Mutating a minibinder against a Lysobacter TonB C-terminal domain-containing protein

The target was a TonB C-terminal domain-containing protein from unclassified Lysobacter.

Target sequence: MTSPVSLPSLRIVAATVALCASLAACKKPAEEPIIRSTEPLAVSTPPPTYPMELGCEDIGGTAVLKVVIGVEGKPTDIRIVQTSKTKQLDDAAVAAVRGWTFRAATRAGKPTPVSIQVPVTFAPPAVRPESCFVYDEEKKNKL

Starting binder: NFDKFKFKSPEARRKFEEAMKLAGPTSPAGINVAIRMQALMEELGDDISQEERERKFQEFYDKYIANQ

The predicted pose of the binder on its target:
Amino acid sequence: MTSPVSLPSLRIVAATVALCASLAACKKPAEEPIIRSTEPLAVSTPPPTYPMELGCEDIGGTAVLKVVIGVEGKPTDIRIVQTSKTKQLDDAAVAAVRGWTFRAATRAGKPTPVSIQVPVTFAPPAVRPESCFVYDEEKKNKL
Amino acid sequence: NFDKFKFKSPEARRKFEEAMKLAGPTSPAGINVAIRMQALMEELGDDISQEERERKFQEFYDKYIANQ
């Protein structure tokens, strides 16, 4: 009757479980410092002027602009990172964004410049405006 | 540009399409959705699983889209 002393093998299993528990404590692969930061917030974004000639020709597109938002909430640098494939639309997009206003981004409560990318889409109206009649007459006279 | 949001779940795809529609206009609300989606894209690593991407997007949706 010496059977009750087989407990040592159970402790090896317990050590294995403890090792698995320490692996669970490694759940912090994203242990980045907690940064008290806020993203910029668009406040006023007046729409771009759609060039009538392009709208009447059913010419649209999307320009993607890289915009640096300064500490005063104003665009301080504007660059085209994806052209609409039409220079007049690209120029209209840049002109519009110059007039936009934002609440500045913050880092640790301090206003900080940040770069964002904004799409500006020009979609021709589904129903052609009647003002395009004047454009059609002018085009016909040039031919 | 939102390649990390190509979800297999039909519900996640529908929510992504809703977010994209809200981000389309050049209004302040639309631009702010686009800014937040871009920030989420930058937060997501390339080796994050599909399930983790859907979970992170669901958190974004609940915070910025569902409270419209």

All structures and binding effects here were computed, not measured.

Trial 1 combined N32F and I35L in the binder's second helix. Asn32 had packed against target Leu41 and Ala42 and hydrogen-bonded to the Ala42 backbone, while Ile35 touched target Pro40, Phe102 and Ile116. The predicted binding outlook was strongly negative, and no reliable pose emerged. Phenylalanine cannot make that hydrogen bond, though leucine's different branching may also have mattered.

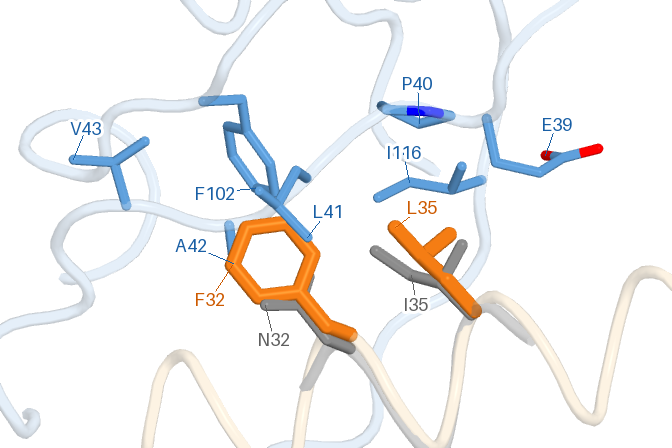
N32F and I35L laid onto the earlier pose near target Leu41, Ala42 and Phe102, with old side chains gray, new ones orange and target residues blue. Here and below, any dashes link polar atoms that lie close in one sampled model; a bond that most other predictions lack is treated as absent in the text.

Trial 2 paired T26D, in a binder loop touching target Trp100, with N32S at the Ala42 contact. This sequence was predicted to bind far more loosely and could not be placed confidently. Serine may be too short to reach the backbone, and aspartate may sit poorly against an aromatic ring.

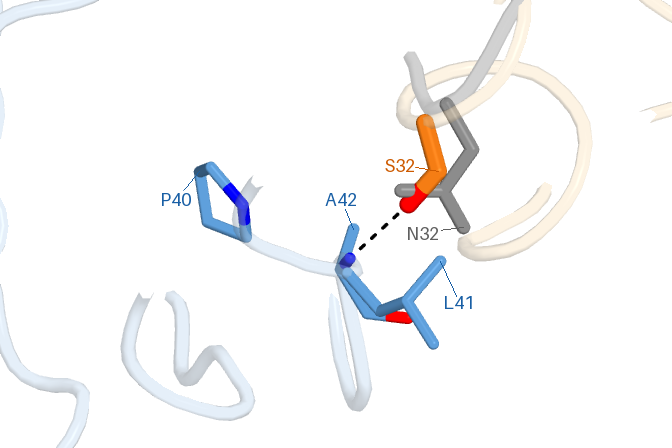
N32S beside target Pro40, Leu41 and Ala42.

Trial 3 made the loop mutations N1G and S27T. Asn1 had no lasting contact, and Ser27 only brushed target Thr45. The pair was expected to improve binding and became the reference. Neither position gained contacts, but binder Thr26, Ile35 and Gln38 picked up target Pro47, Val118 and Val64 respectively, while other contacts lapsed, including Gln38's hydrogen bond to target Gln117. Any benefit was probably indirect.

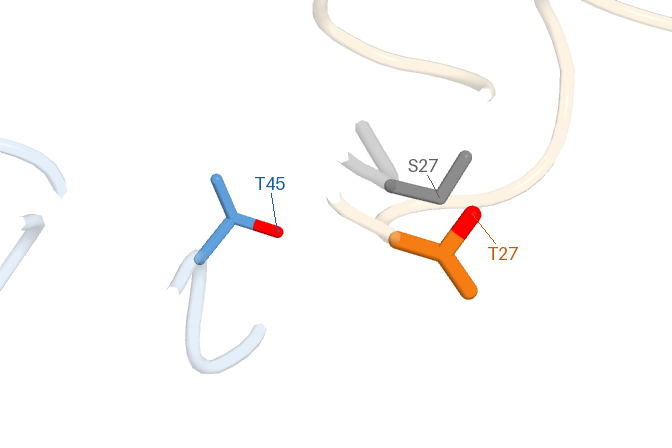
S27T beside target Thr45.

Trial 4 tested R36M in the second helix, where the reference's Arg36 formed a salt bridge with target Glu39. Predicted affinity worsened sharply. Methionine found no steady partner and the binder shifted, suggesting that the charge had helped anchor it.

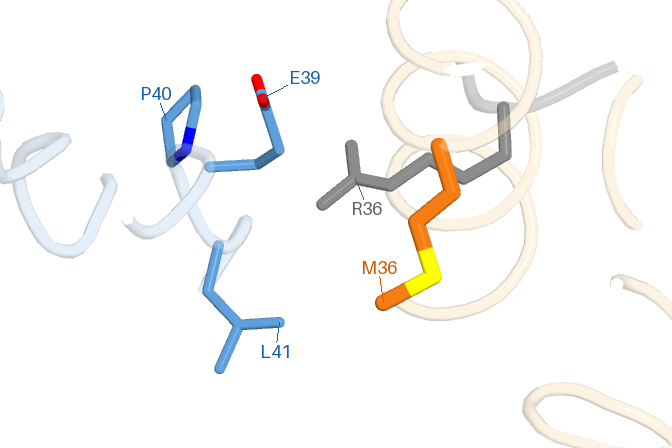
R36M near target Glu39, Pro40 and Leu41.

Trial 5 combined T27S, A34L and R36N. Thr27 had grazed target Thr45, Ala34 rested on target Pro119, and Arg36 paired with Glu39. Relative to the reference, the modelled variant was a much poorer binder. Leu34 added target Val118, but Asn36 hardly reached Glu39 and the pose moved. The missing salt bridge was again a plausible cause.

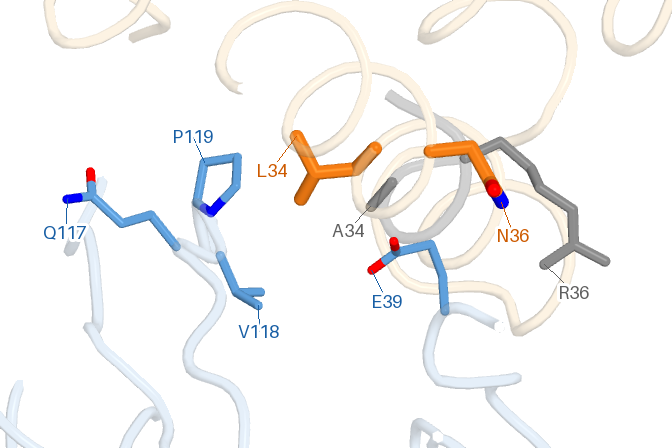
R36N and A34L near target Glu39, Val118 and Pro119, with the old binder laid onto the new pose.

Trial 6 brought N32L, A34I and R36A to the residues facing target Ala42, Pro119 and Glu39. Afterwards, the binder was predicted to hold on far more loosely than the reference, with no dependable pose. Removing both polar anchors could explain this, although Ile34 could not be ruled out.

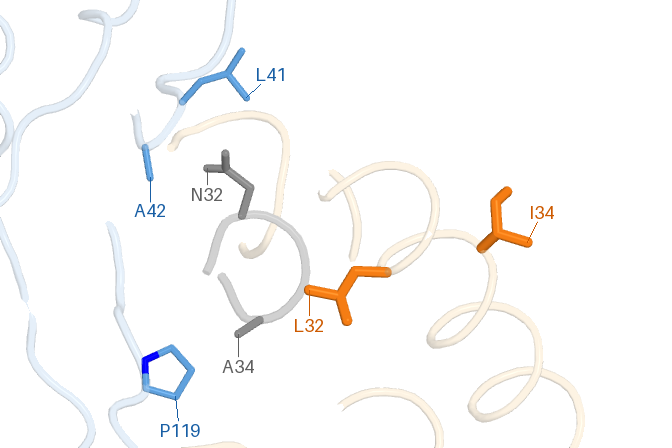
N32L and A34I laid onto the earlier pose near target Leu41, Ala42 and Pro119.

Trial 7 altered the binder loop with P25S and T26G. Pro25 had no steady contact, and Thr26 lay against target Pro47. The computed outlook for binding was negative. Gly26 made a backbone hydrogen bond to target Thr45, but the binder moved and Gln38 lost target Val64 and Pro119. Reduced packing or a floppier loop may have been responsible.

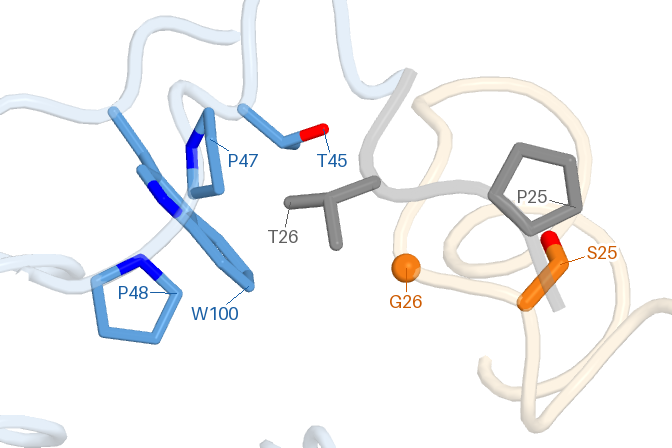
T26G and P25S near target Thr45, Pro47 and Trp100.

Trial 8 tried T26I alone at the same Pro47 contact. The sequence containing it bound more tightly in the prediction and became the reference. Ile26 packed against target Pro48 and Trp100. Isoleucine keeps threonine's branching but lacks the hydroxyl, which probably suited those nonpolar rings.

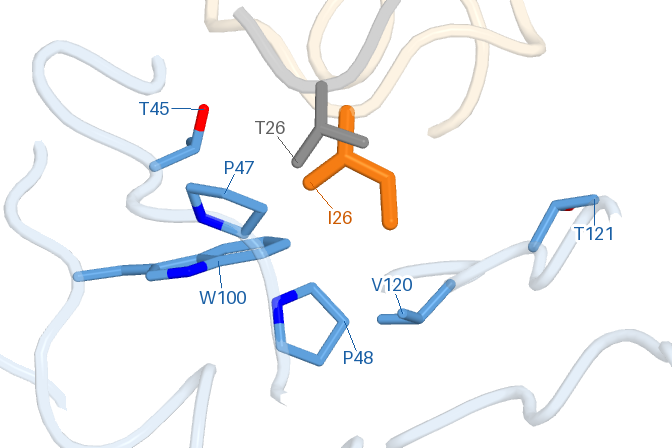
T26I among target Pro47, Pro48 and Trp100.

Trial 9 paired K8E, at a loop position with no stable contact, with I31A in the second helix, where Ile31 packed against target Ala42, Thr45 and Trp100. They were expected to weaken binding greatly. Ala31 scarcely reached those residues. The binder resettled, with Gly1 and Phe2 meeting target Gln117 and Met20 meeting target Pro119, while Ala34, Ile35 and Gln38 each lost packing.

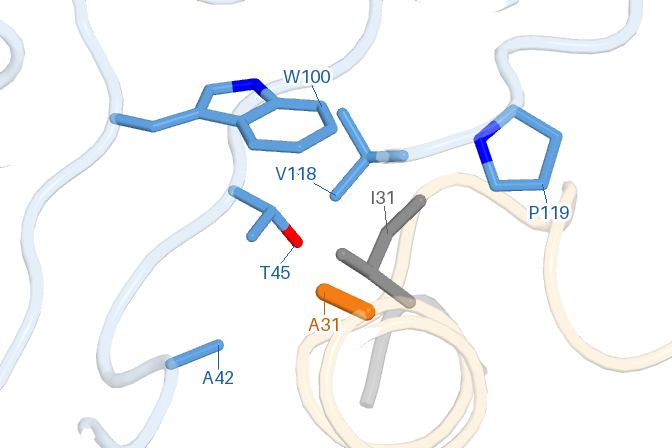
I31A near target Ala42, Thr45 and Trp100.

Trial 10 made I26S, at the contact with target Pro48 and Trp100, and R53K, at a third-helix position with no steady partner. Computed affinity worsened. Ser26 kept Trp100 and hydrogen-bonded through its backbone to target Thr45, but lost Pro48. In this setting, new backbone bonds apparently did not repay the lost packing.

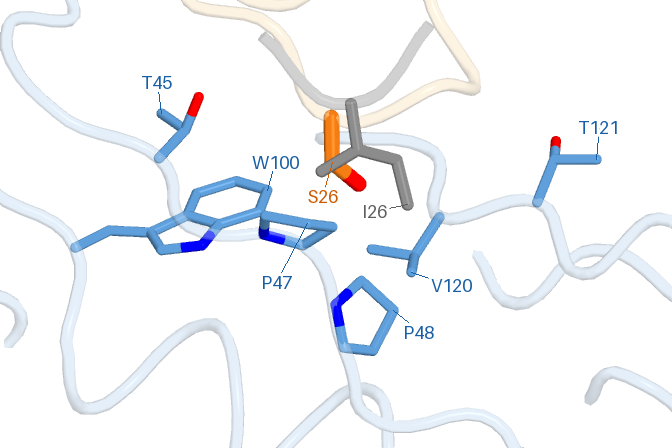
I26S near target Thr45, Pro48 and Trp100.

Trial 11 tested I31A alone, trimming the side chain that touched target Ala42, Thr45 and Trp100. It made a far poorer predicted binder than the reference. The rearrangement of trial 9 recurred without K8E, so this pose seemed to depend on isoleucine's bulk.

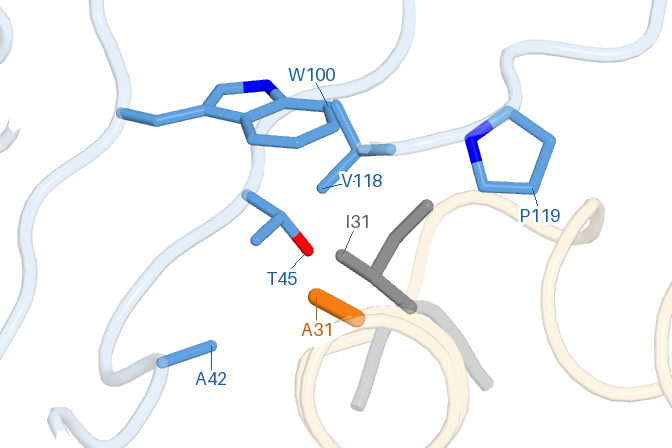
I31A beside target Ala42, Thr45 and Trp100.

Trial 12 combined I31A at that same patch with I48P, in a binder loop lacking steady target contact. The modelled binder held on more loosely than the reference. It shifted as before, and binder Pro48 gained no partner. The contacts did not explain why this loss was milder than with I31A alone.

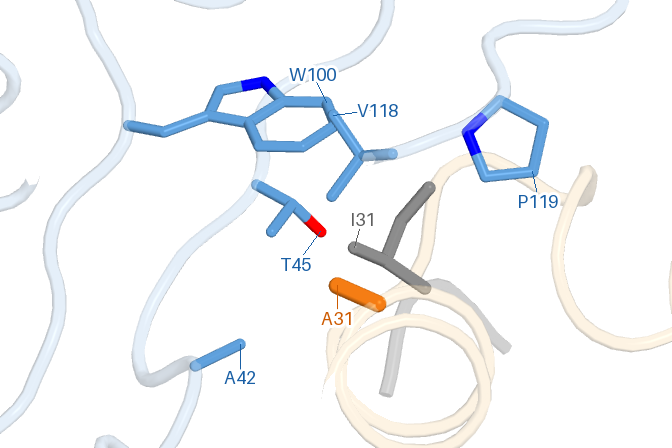
I31A facing target Ala42, Thr45 and Trp100.

Trial 13 combined I26S, I31A and M41Y. Both isoleucines had packed around target Trp100, while Met41, in the second helix, had no steady contact. The predicted outlook was positive, and this became the reference. The binder shifted, again bringing Gly1 and Phe2 to target Gln117 and Met20 to target Pro119. Ser26 bonded through its backbone to target Thr45 and packed against Pro47 and Trp100, Ala31 made only faint contact, and Tyr41 grazed Gln117.

Both I26S and I31A had appeared in weaker predictions before. Together, the smaller side chains may have let the binder settle into the shifted pose, perhaps helped by tyrosine, but no single mutation could be credited.

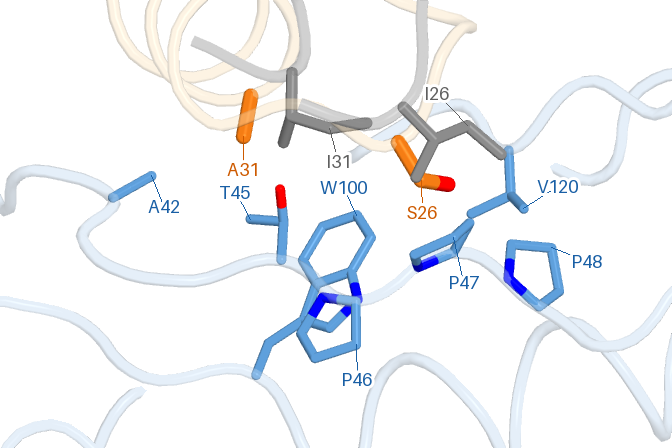
I26S and I31A near target Ala42, Thr45, Pro47 and Trp100.

Trial 14 made I48P and R53K, both at positions without lasting target contact. This sequence was predicted to bind about as tightly, so the reference stayed. Neither new residue engaged the target, which fitted the neutral result, although binder Phe2 picked up target Val64.

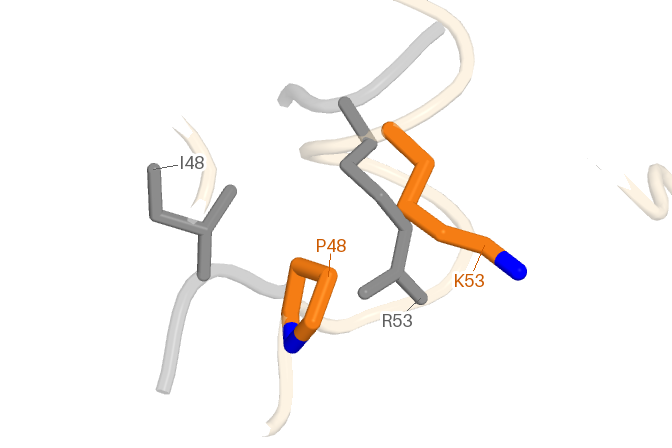
I48P and R53K, with no target residue close enough to draw.

Trial 15 paired Y41Q with A66P. Tyr41 had brushed target Gln117, and Ala66, near the binder's end, had no steady partner. The mutations were expected to weaken binding severely. Neither new residue held a contact, and the binder slid back toward its older pose, losing the Gly1, Phe2 and Met20 contacts. Tyr41 may have supported the shifted arrangement, though A66P clouded that inference.

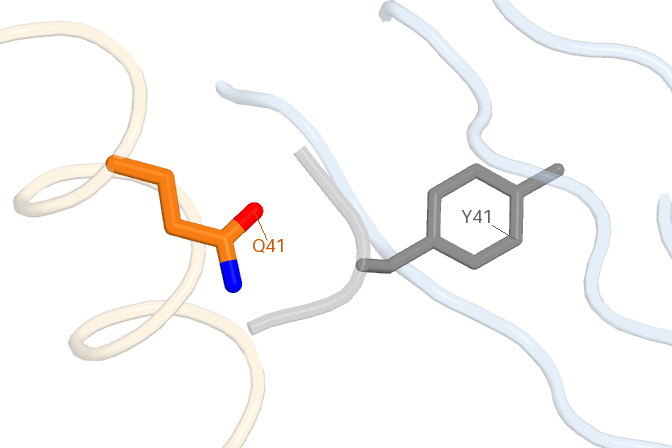
Y41Q with the old binder laid onto the new pose and no target residue close enough to draw.

Trial 16 made P28F and Y41W in the second helix, where Pro28 packed against target Ala42 and Tyr41 lightly touched Gln117. Predicted affinity fell steeply, and no trustworthy pose remained. Either larger side chain could have crowded the interface, and losing proline may have disturbed the helix.

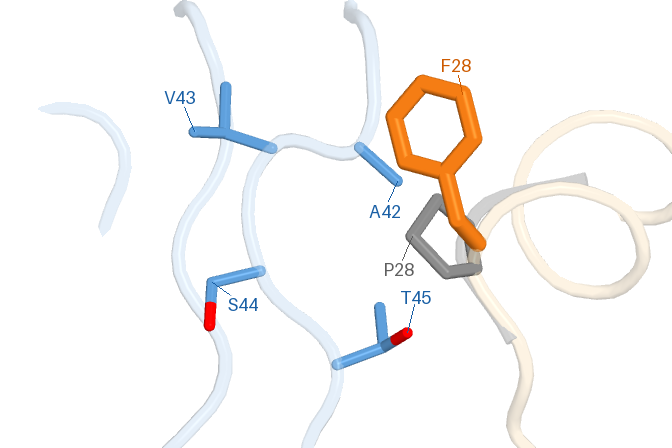
P28F near target Ala42, Val43 and Thr45.

The best design came from trial 13 and carried N1G, T26S, S27T, I31A and M41Y relative to the start. It was predicted to bind far better than the starting binder, with a confidently modelled interface.

Final binder: GFDKFKFKSPEARRKFEEAMKLAGPSTPAGANVAIRMQALYEELGDDISQEERERKFQEFYDKYIANQ

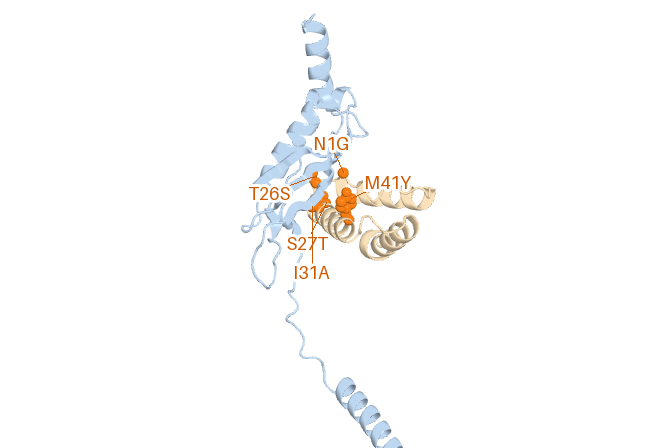
The whole final complex, with the target pale blue, the binder pale orange and side chains that differ from the start shown as orange spheres.

The predictions favor a binder whose second helix keeps Asn32 for the target's Ala42 backbone and a positive side chain, here Arg36, for target Glu39. Nonpolar Ile35 covers target Pro40, Leu41, Phe102 and Ile116, compact Pro28 and Ala34 meet target Ala42 and Val118, and polar Gln38 bonds to target Gln117. Around this core, binder Gly1 and Phe2 engage Gln117, Met20 and Ala23 cover target Pro119, and the backbones of binder residues 24, 26 and 27 bond to target Thr121 or Thr45.

Near target Trp100, the predictions favor either isoleucines at binder positions 26 and 31 or, better, Ser26 and Ala31 together with Tyr41. They argue against shrinking just one of those isoleucines or removing the charge at 36. Replacing Asn32 or Tyr41, or enlarging Pro28, also looks risky, although those changes were only tried alongside others.